Biochemist: How does a small helical binder cover a greasy patch of leucine, valine and methionine while satisfying the arginines and glutamates beside it? That is the problem posed by this helix-turn-helix domain containing protein from Streptomyces acidiscabies.

The target sequence is MTLDQVARQAGVGIGTLYRHFPSREALVEALYREEVEQLCASVDTLLAQLRPDLALRSWMDHFADYVEAKREMGDALRALIDTGVVTAATSRERLAGALRHLLAAGAADGTLRADLRAEDMVTAVVGMVSATAIAGGREQLGRLFDLMLDAARGRVGEHGT

The starting 63-residue minibinder is SAAAVFAEAFEAYARAVEESGGEGAEELFRPFAILIELYRRILRGDDPEEIERLLRALMEELQ

Backbone model:
Amino acid sequence: MTLDQVARQAGVGIGTLYRHFPSREALVEALYREEVEQLCASVDTLLAQLRPDLALRSWMDHFADYVEAKREMGDALRALIDTGVVTAATSRERLAGALRHLLAAGAADGTLRADLRAEDMVTAVVGMVSATAIAGGREQLGRLFDLMLDAARGRVGEHGT
Amino acid sequence: SAAAVFAEAFEAYARAVEESGGEGAEELFRPFAILIELYRRILRGDDPEEIERLLRALMEELQ
């Protein structure tokens, strides 16, 4: 199979990439932007299908799957990603915006606490995924996500003391 | 898995870059664009058998 045949079957059209992405750097930046947008769009998809509390829990799994797939694709790509220009602050702001919508829906229908901050949720989920990638693995991550969901549904000390 | 085959293909790309004197080589941009598109397809959950086949074909062209 020739390189031209591989490109066509992969979905890389003649001139499409060269028209909009004149450099490796521009292509990588567009890739990062698209990835964040897809993660954010998954929130809306889940809310269309699930109660907000279940949508949150499912989104945590989708985010974990995304990070795991990127890790499995190797250190060479990670090094290329690190030279990209998409800032961590921009990505977190977009994710927080999407989750803010989800958390507001949960507060409105009573499936989630009304005092949750989307920024805290992003930080907690990113932190749990990062920590369990080093040790504990996916089984531990699932238990941590379950604990986070329990906390998001109700207040500790619901007994009023 | 398709992600594991991607890692192999990216390593083959990296070797081709090294042999041609750097990442600026114009003939290496198309292989790079193919890798990036297949990366996107892996993350979308597209058919892993098709992706693996294309990645292996790319690795052969890089040799």
């Amino acid at each position: 199979m020739t390189l031209d045949q591989v490109a066509r079957q992969a979905g890389v059209g003649i001139g499409t990439l060269y028209r909009h992405f004149p450099s490796r750097e521009a292509l990588v930046e567009a890739l990062y932007r698209e990835e964040v947008e897809q993660l954010c769009a998954s929130v809306d998809t889940l809310l269309a299908q699930l109660r907000p509390d279940l949508a949150l829990r499912s989104w945590m799994d989708h985010f974990a799957d995304y990070v795991e797939a990127k890790r499995e694709m190797g250190d060479a790509l990670r090094a290329l990603i690190d030279t990209g220009v998409v800032t961590a602050a921009t990505s977190r702001e977009r994710l927080a915006g999407a989750l803010r919508h989800l958390l507001a829906a949960g507060a409105a229908d009573g499936t989630l606490r009304a005092d949750l901050r989307a920024e805290d949720m992003v930080t907690a989920v990113v932190g749990m995924v990062s920590a369990t990638a080093i040790a504990g693995g996916r089984e531990q991550l699932g238990r941590l996500f379950d604990l986070m969901l329990d906390a998001a549904r109700g207040r500790v000390g619901e007994h009023g003391t | 898995s398709a992600a594991a085959v991607f890692a192999e293909a990216f390593e083959a790309y990296a070797r081709a870059v090294e042999e041609s004197g750097g990442e600026g080589a114009e003939e290496l941009f198309r292989p790079f664009a193919i890798l990036i598109e297949l990366y996107r397809r892996i993350l979308r959950g597209d058919d892993p058998e098709e992706i693996e086949r294309l990645l292996r074909a790319l690795m052969e062209e890089l040799q």

Structural biologist: Every complex here is a computed model, and every binding outcome a prediction drawn from it, not a measurement.

Biochemist: What do the binder mutations p.Ala3Pro and p.Glu61Gln do?

Structural biologist: Ala3 in helix 1 touches target Glu72, and Glu61 in helix 3 touches target Thr2. The pair is predicted to be beneficial, so this mutant becomes the parent for further mutations. Pro3 adds target Ala69 and Met73, while Gln61 reaches target Leu3 and hydrogen-bonds to the Met1 backbone. Either broader contact could be responsible.

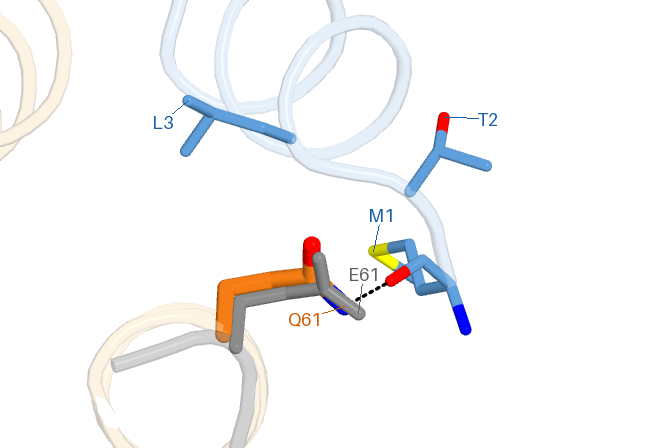
Binder p.Glu61Gln beside target Met1, Thr2 and Leu3, with the old side chain gray, the new orange and the target blue. In every panel, a dashed line is a polar contact in that particular model; the description keeps to bonds found in a majority of the models.

Biochemist: And p.Phe32His with p.Tyr39His?

Structural biologist: In helix 2, Phe32 lies against target Arg24, Leu27, Val28 and Leu80; Tyr39 covers target Leu31, Met73 and Leu77 and hydrogen-bonds to Glu35. Predicted binding is far weaker, and the parent stays. No reliable pose emerges. Histidine may be too polar for these surfaces, though neither mutation is isolated.

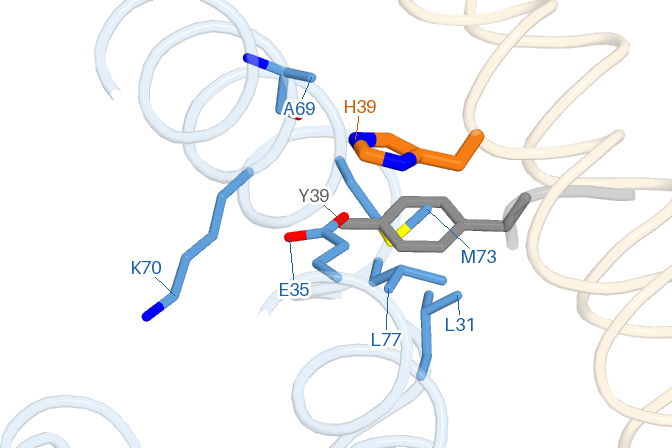
Binder p.Tyr39His among target Leu31, Glu35, Met73 and Leu77.

Biochemist: What about p.Pro3Lys with p.Phe6Tyr?

Structural biologist: Pro3 meets target Ala69, Glu72 and Met73, and Phe6, a turn along, shares that methionine. The mutant is predicted to be neutral and is dropped. Those contacts persist, and Lys3 forms a salt bridge with target Glu72, to no evident net benefit.

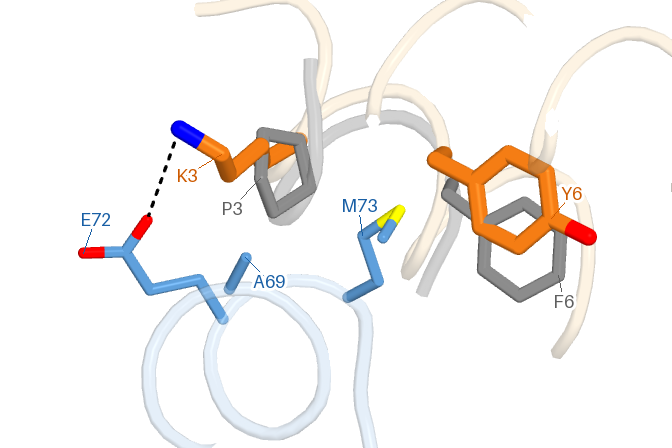
Binder p.Pro3Lys and p.Phe6Tyr near target Ala69, Glu72 and Met73.

Biochemist: How does p.Glu37Asn fare?

Structural biologist: Glu37 in helix 2 rests on target Val12. The mutant comes out behind in the prediction and is discarded. Asn37 hydrogen-bonds to the backbone of target Ala10, but binder Arg41 loses its own bond there, possibly a poor trade.

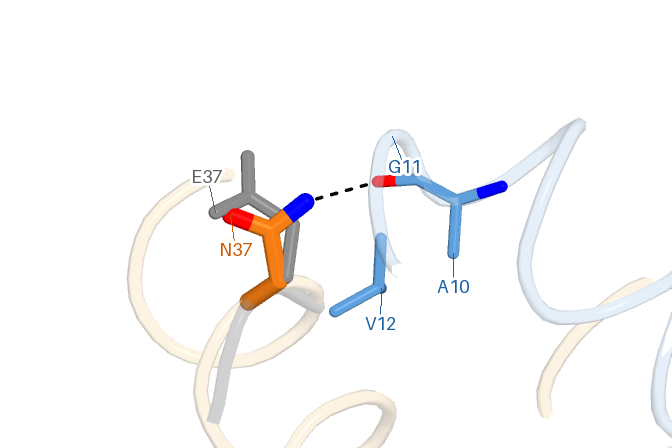
Binder p.Glu37Asn beside target Ala10, Gly11 and Val12.

Biochemist: And p.Phe29Trp with p.Arg40Asn?

Structural biologist: On helix 2, Phe29 contacts target Tyr18, Ser23, Arg24 and Leu27, while Arg40 touches target Leu31 and pairs with Glu34. The modelled interface deteriorates, so the parent stands. Trp29 keeps the same partners, but short, uncharged Asn40 loses the salt bridge, a plausible cause.

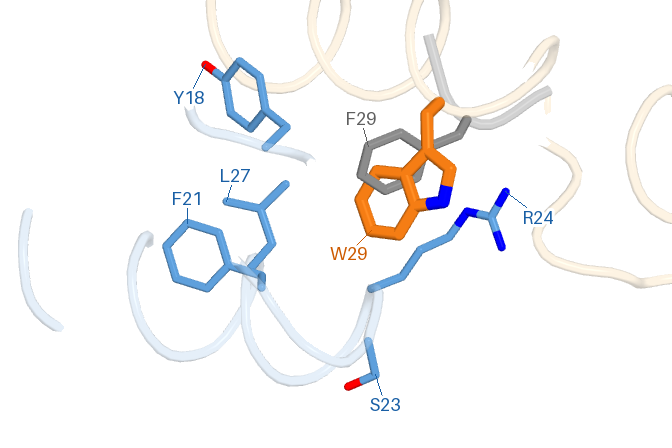
Binder p.Phe29Trp against target Tyr18, Ser23, Arg24 and Leu27.

Biochemist: What of p.Ser1Thr with p.Leu58Val?

Structural biologist: Terminal Ser1 grazes target Glu72, and Leu58 in helix 3 brushes target Leu3 and Val6. Predicted binding is weaker; neither is kept. Val58 no longer reaches target Leu3, and binder Arg30, Arg41 and Ala57 lose contacts. Valine, shorter and less suited to helices, may loosen this corner.

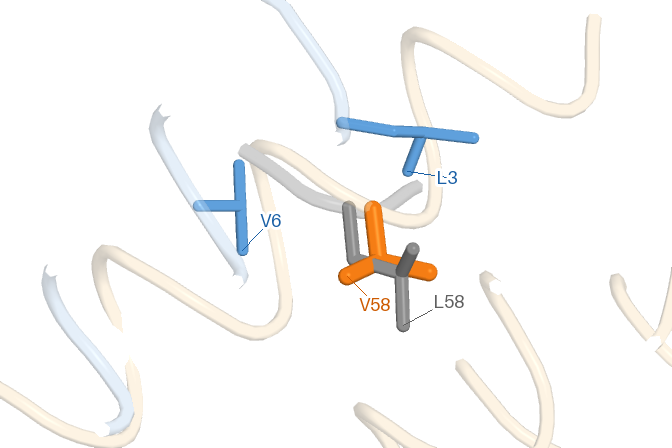
Binder p.Leu58Val near target Leu3 and Val6.

Biochemist: What happens with p.Ala4Arg, p.Glu18Asp, p.Gly24Pro and p.Phe29Arg together?

Structural biologist: In helix 1, Ala4 skims target Glu72 and Glu18 has no steady partner. Loop residue Gly24 grazes target Arg24, part of the patch under binder Phe29. The modelled interface improves, giving a new parent with a shifted pose. Asp18 forms a salt bridge with target Arg24, Pro24 meets target Phe21, and binder Phe10 gains target Leu27 and Val28. Both new arginines touch only lightly. The reseating may explain the gain, but no single mutation can be credited.

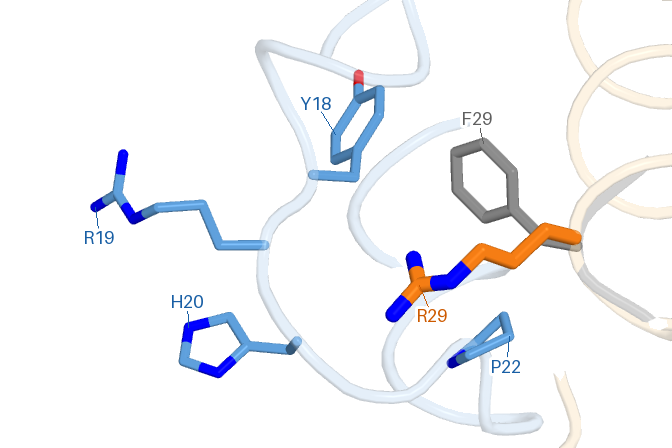
Binder p.Phe29Arg near target Tyr18, Arg19 and Pro22, with the old binder laid onto the new pose.

Biochemist: And p.Ile36Val?

Structural biologist: Ile36 in helix 2 touches target Ile14, Leu27, Ala30 and Glu34. Predicted binding is essentially unchanged, and isoleucine stays. Val36 retains only target Glu34, but helix 1 gains target Leu80 and Ile81, perhaps compensating.

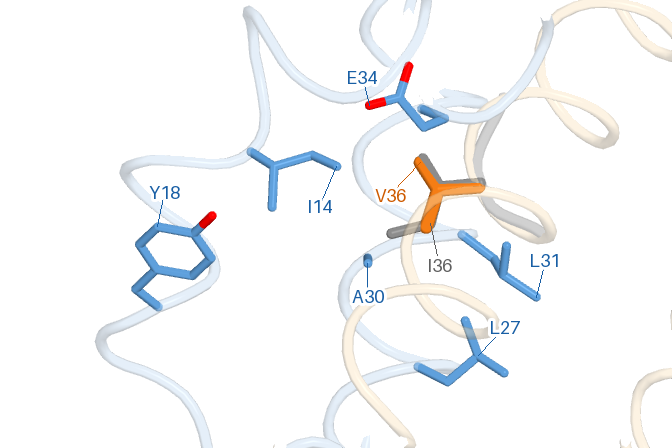
Binder p.Ile36Val among target Ile14, Leu27, Ala30 and Glu34.

Biochemist: What about p.Glu37Trp?

Structural biologist: Glu37 now lies on target Val6 and Ala10. The mutant comes out level in the prediction and is set aside. Trp37 adds target Met1 and Gln9 as binder Arg41 loses them, apparently an even exchange.

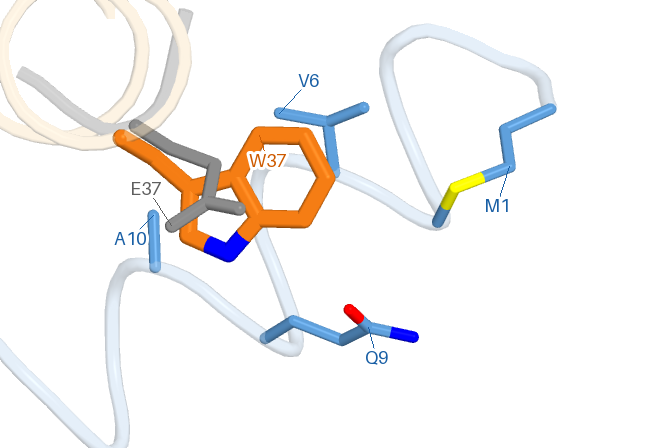
Binder p.Glu37Trp beside target Met1, Val6, Gln9 and Ala10.

Biochemist: And p.Phe10Glu with p.Arg41Thr?

Structural biologist: Phe10 in helix 1 nestles among target Arg24, Leu27, Val28, Leu31 and Leu77. Arg41 in helix 2 touches target Met1 and hydrogen-bonds to Gln9. The pair is predicted to be strongly deleterious and is rejected. The binder cannot be placed with confidence. A carboxylate in that hydrophobic patch is probably costly, though losing the arginine may contribute.

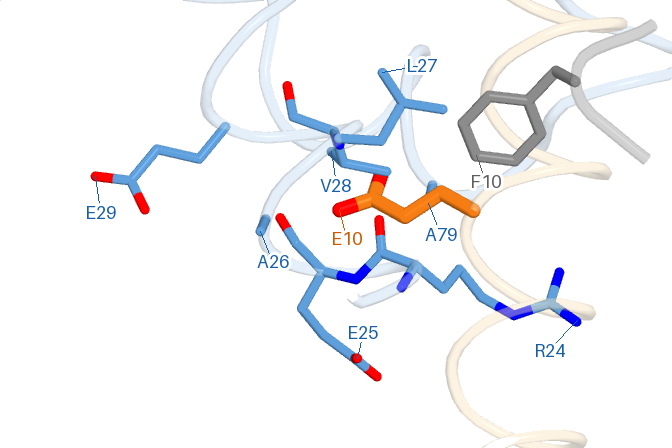
Binder p.Phe10Glu, laid onto the parent's pose, near target Arg24, Leu27 and Val28.

Biochemist: How about p.Ala7Gly with p.Phe32Ala?

Structural biologist: Ala7 in helix 1 touches target Leu77; Phe32 now contacts target Ile14, Tyr18, Pro22, Ala26 and Leu27. This mutant comes out ahead in the prediction and becomes the parent. Gly7 grazes target Met73, Ala32 meets target Phe21 and Pro22, and binder Arg29 hydrogen-bonds to the backbone of target Tyr18. Smaller side chains may let the helices settle more comfortably.

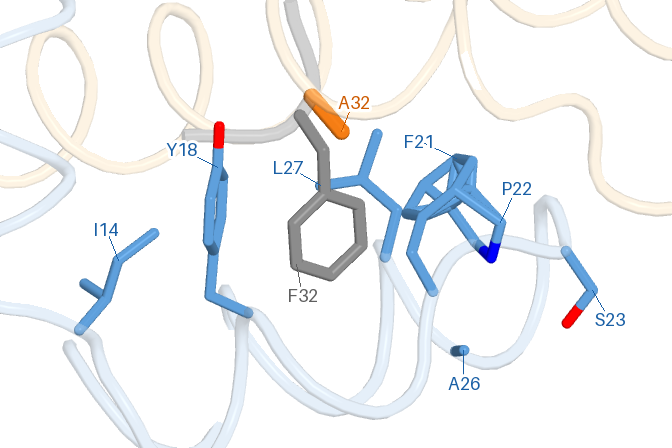
Binder p.Phe32Ala among target Tyr18, Phe21, Pro22 and Leu27.

Biochemist: And p.Gly7Ile with p.Arg53Tyr?

Structural biologist: Gly7 just reaches target Met73, and Arg53 in helix 3 hydrogen-bonds to the backbone of target Met1. The modelled interface deteriorates sharply; the parent remains. Ile7 presses on target Met73 while its helix neighbours lose target Ala69, Ala76 and Leu77, and Tyr53 finds no steady partner. A wedged helix, the lost bond or both could be to blame.

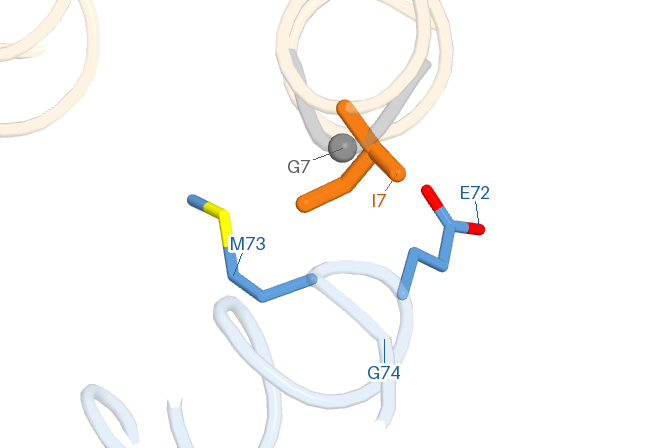
Binder p.Gly7Ile beside target Glu72, Met73 and Gly74.

Biochemist: What does p.Ile36Val do in this parent?

Structural biologist: Ile36 still meets target Ile14, Leu27, Ala30 and Glu34. The mutation is again predicted to be neutral and is not kept. Val36 holds only target Ile14, suggesting that isoleucine's extra reach matters little.

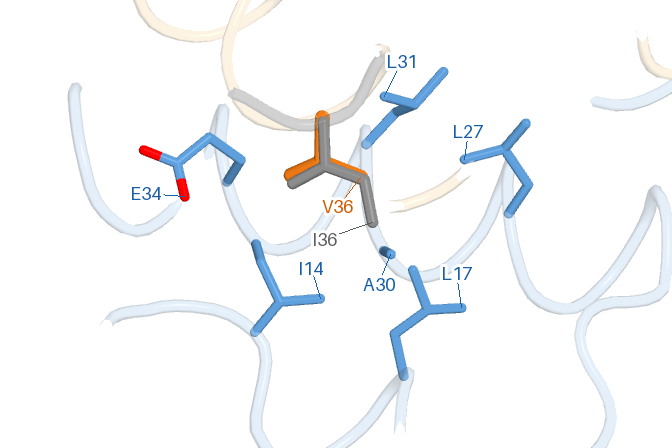
Binder p.Ile36Val near target Ile14, Leu27, Ala30 and Glu34.

Biochemist: And p.Ala32Phe with p.Ala33Asp?

Structural biologist: Ala32 rests on target Phe21 and Pro22, and neighbouring Ala33 brushes target Ala10 and Ile14. Predicted binding hardly moves, so both alanines stay. Phe32 recovers target Tyr18, Ala26 and Leu27, and Asp33 meets target Val12. Losses elsewhere along helix 2 may offset these gains.

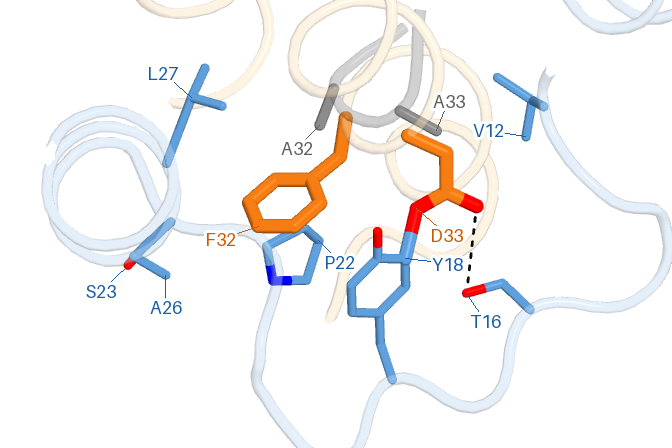
Binder p.Ala32Phe and p.Ala33Asp near target Val12, Tyr18, Pro22 and Leu27.

Biochemist: What of p.Glu50Met?

Structural biologist: Glu50 in helix 3 hydrogen-bonds to the backbone of target Met1. The prediction is a tie, leaving the parent in place. Met50 merely skims target Gln9, so that bond seems dispensable.

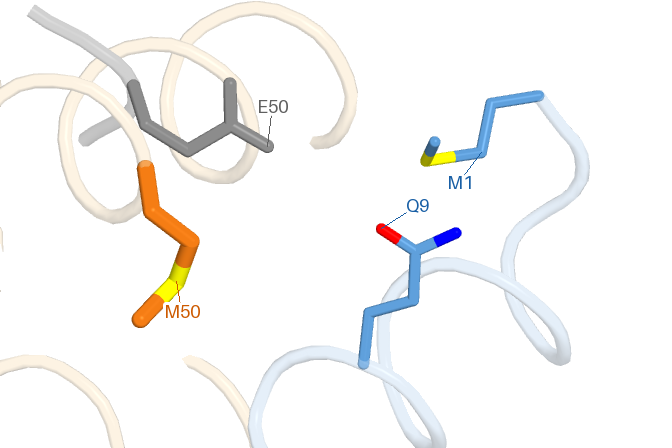
Binder p.Glu50Met near target Met1 and Gln9.

Biochemist: And p.Ala14Ser?

Structural biologist: Ala14 in helix 1 lies against target Arg24. Predicted binding is stronger, and this becomes the parent. Ser14 keeps the contact and hydrogen-bonds to that arginine through both side chain and backbone, while binder Phe10 gains contact with it too. The hydroxyl probably supplies a polar partner with little added bulk.

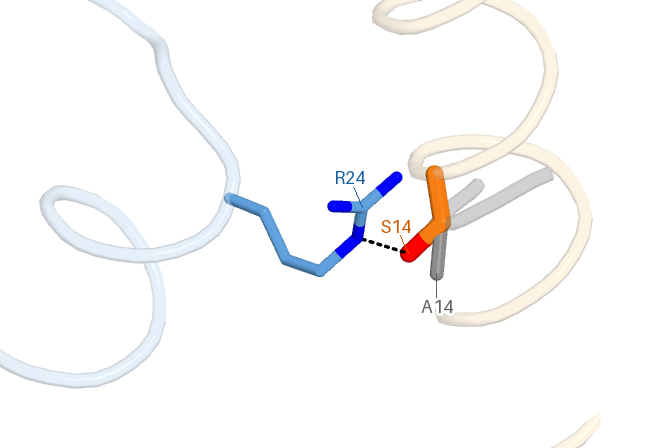
Binder p.Ala14Ser beside target Arg24.

Biochemist: What about p.Arg29Phe?

Structural biologist: Arg29 now hydrogen-bonds to the backbone of target His20. The reversal is predicted to be neutral, and arginine stays. Phe29 leans on target Pro22 instead, so nonpolar contact may substitute for the bond.

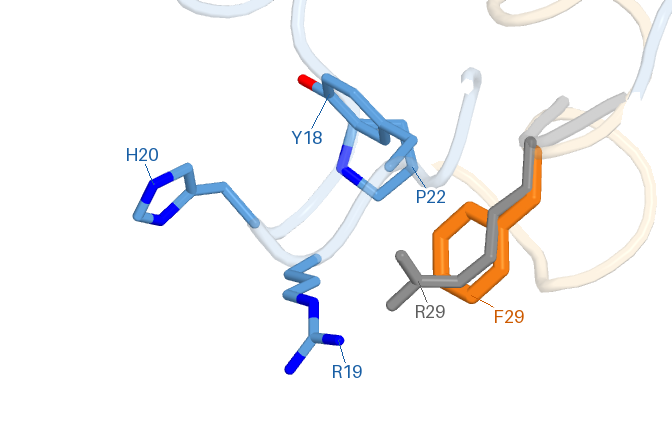
Binder p.Arg29Phe near target Tyr18, His20 and Pro22.

Biochemist: And p.Val17Asp, p.Leu38Ala, p.Arg40His and p.Ile42Leu together?

Structural biologist: Val17 in helix 1 grazes target Pro22, Ser23 and Arg24. In helix 2, Leu38 touches target Ala10, Arg40 meets target Gln38 and pairs with Glu34, and Ile42 contacts target Met73. The mutant comes out far behind in the prediction and is discarded. Asp17 only brushes target Arg24 and Leu42 keeps the methionine, but Ala38 loses contact and His40 replaces the salt bridge with a hydrogen bond. Those losses are plausible causes, though neither is isolated.

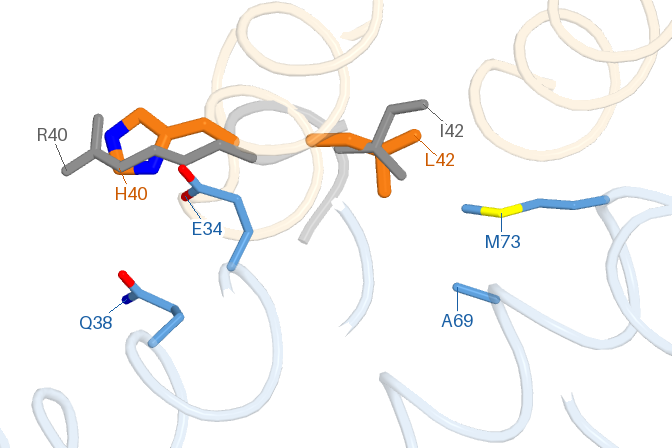
Binder p.Arg40His and p.Ile42Leu near target Glu34, Gln38 and Met73.

Biochemist: Which design is best overall?

Structural biologist: The one carrying p.Ala3Pro, p.Ala4Arg, p.Ala7Gly, p.Ala14Ser, p.Glu18Asp, p.Gly24Pro, p.Phe29Arg, p.Phe32Ala and p.Glu61Gln. Its predicted binding is far stronger than the starting design's, with a confidently modelled interface.

Its sequence is SAPRVFGEAFEAYSRAVDESGGEPAEELRRPAAILIELYRRILRGDDPEEIERLLRALMEQLQ

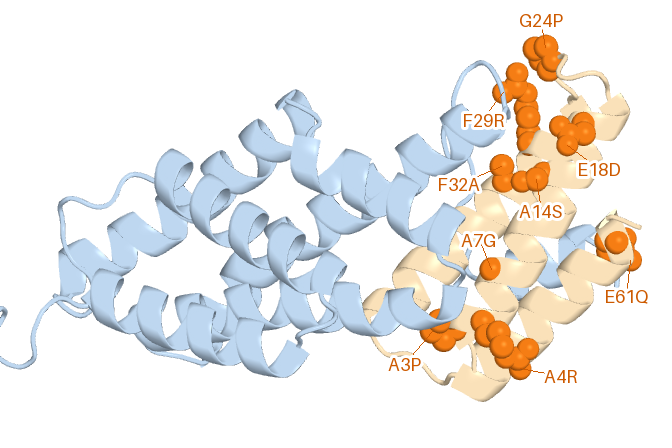
The final complex, with the target pale blue, the binder pale orange and side chains differing from the start as orange spheres.

Biochemist: So what does this target want from a binder?

Structural biologist: The predictions favor aromatic residues at binder positions 6, 10 and 39 over target Leu27, Val28, Leu31, Met73 and Leu77, with aliphatic binder Ile34, Leu38 and Leu54 against the target's first helix. Around these they favor matched polar partners: binder Ser14 and Asp18 for target Arg24, Arg40 for target Glu34, and Arg41, Arg53 and Gln61 for the target's N-terminal stretch. Among the gains, only the serine's is isolated.

Small residues at binder positions 7 and 32 do well together, while 29, 36 and 50 tolerate some change. The predictions disfavor asparagine at 37 and, on evidence from combined mutations, charge at 10, histidines at 32 and 39, bulk at 7 and shorter replacements for Arg40.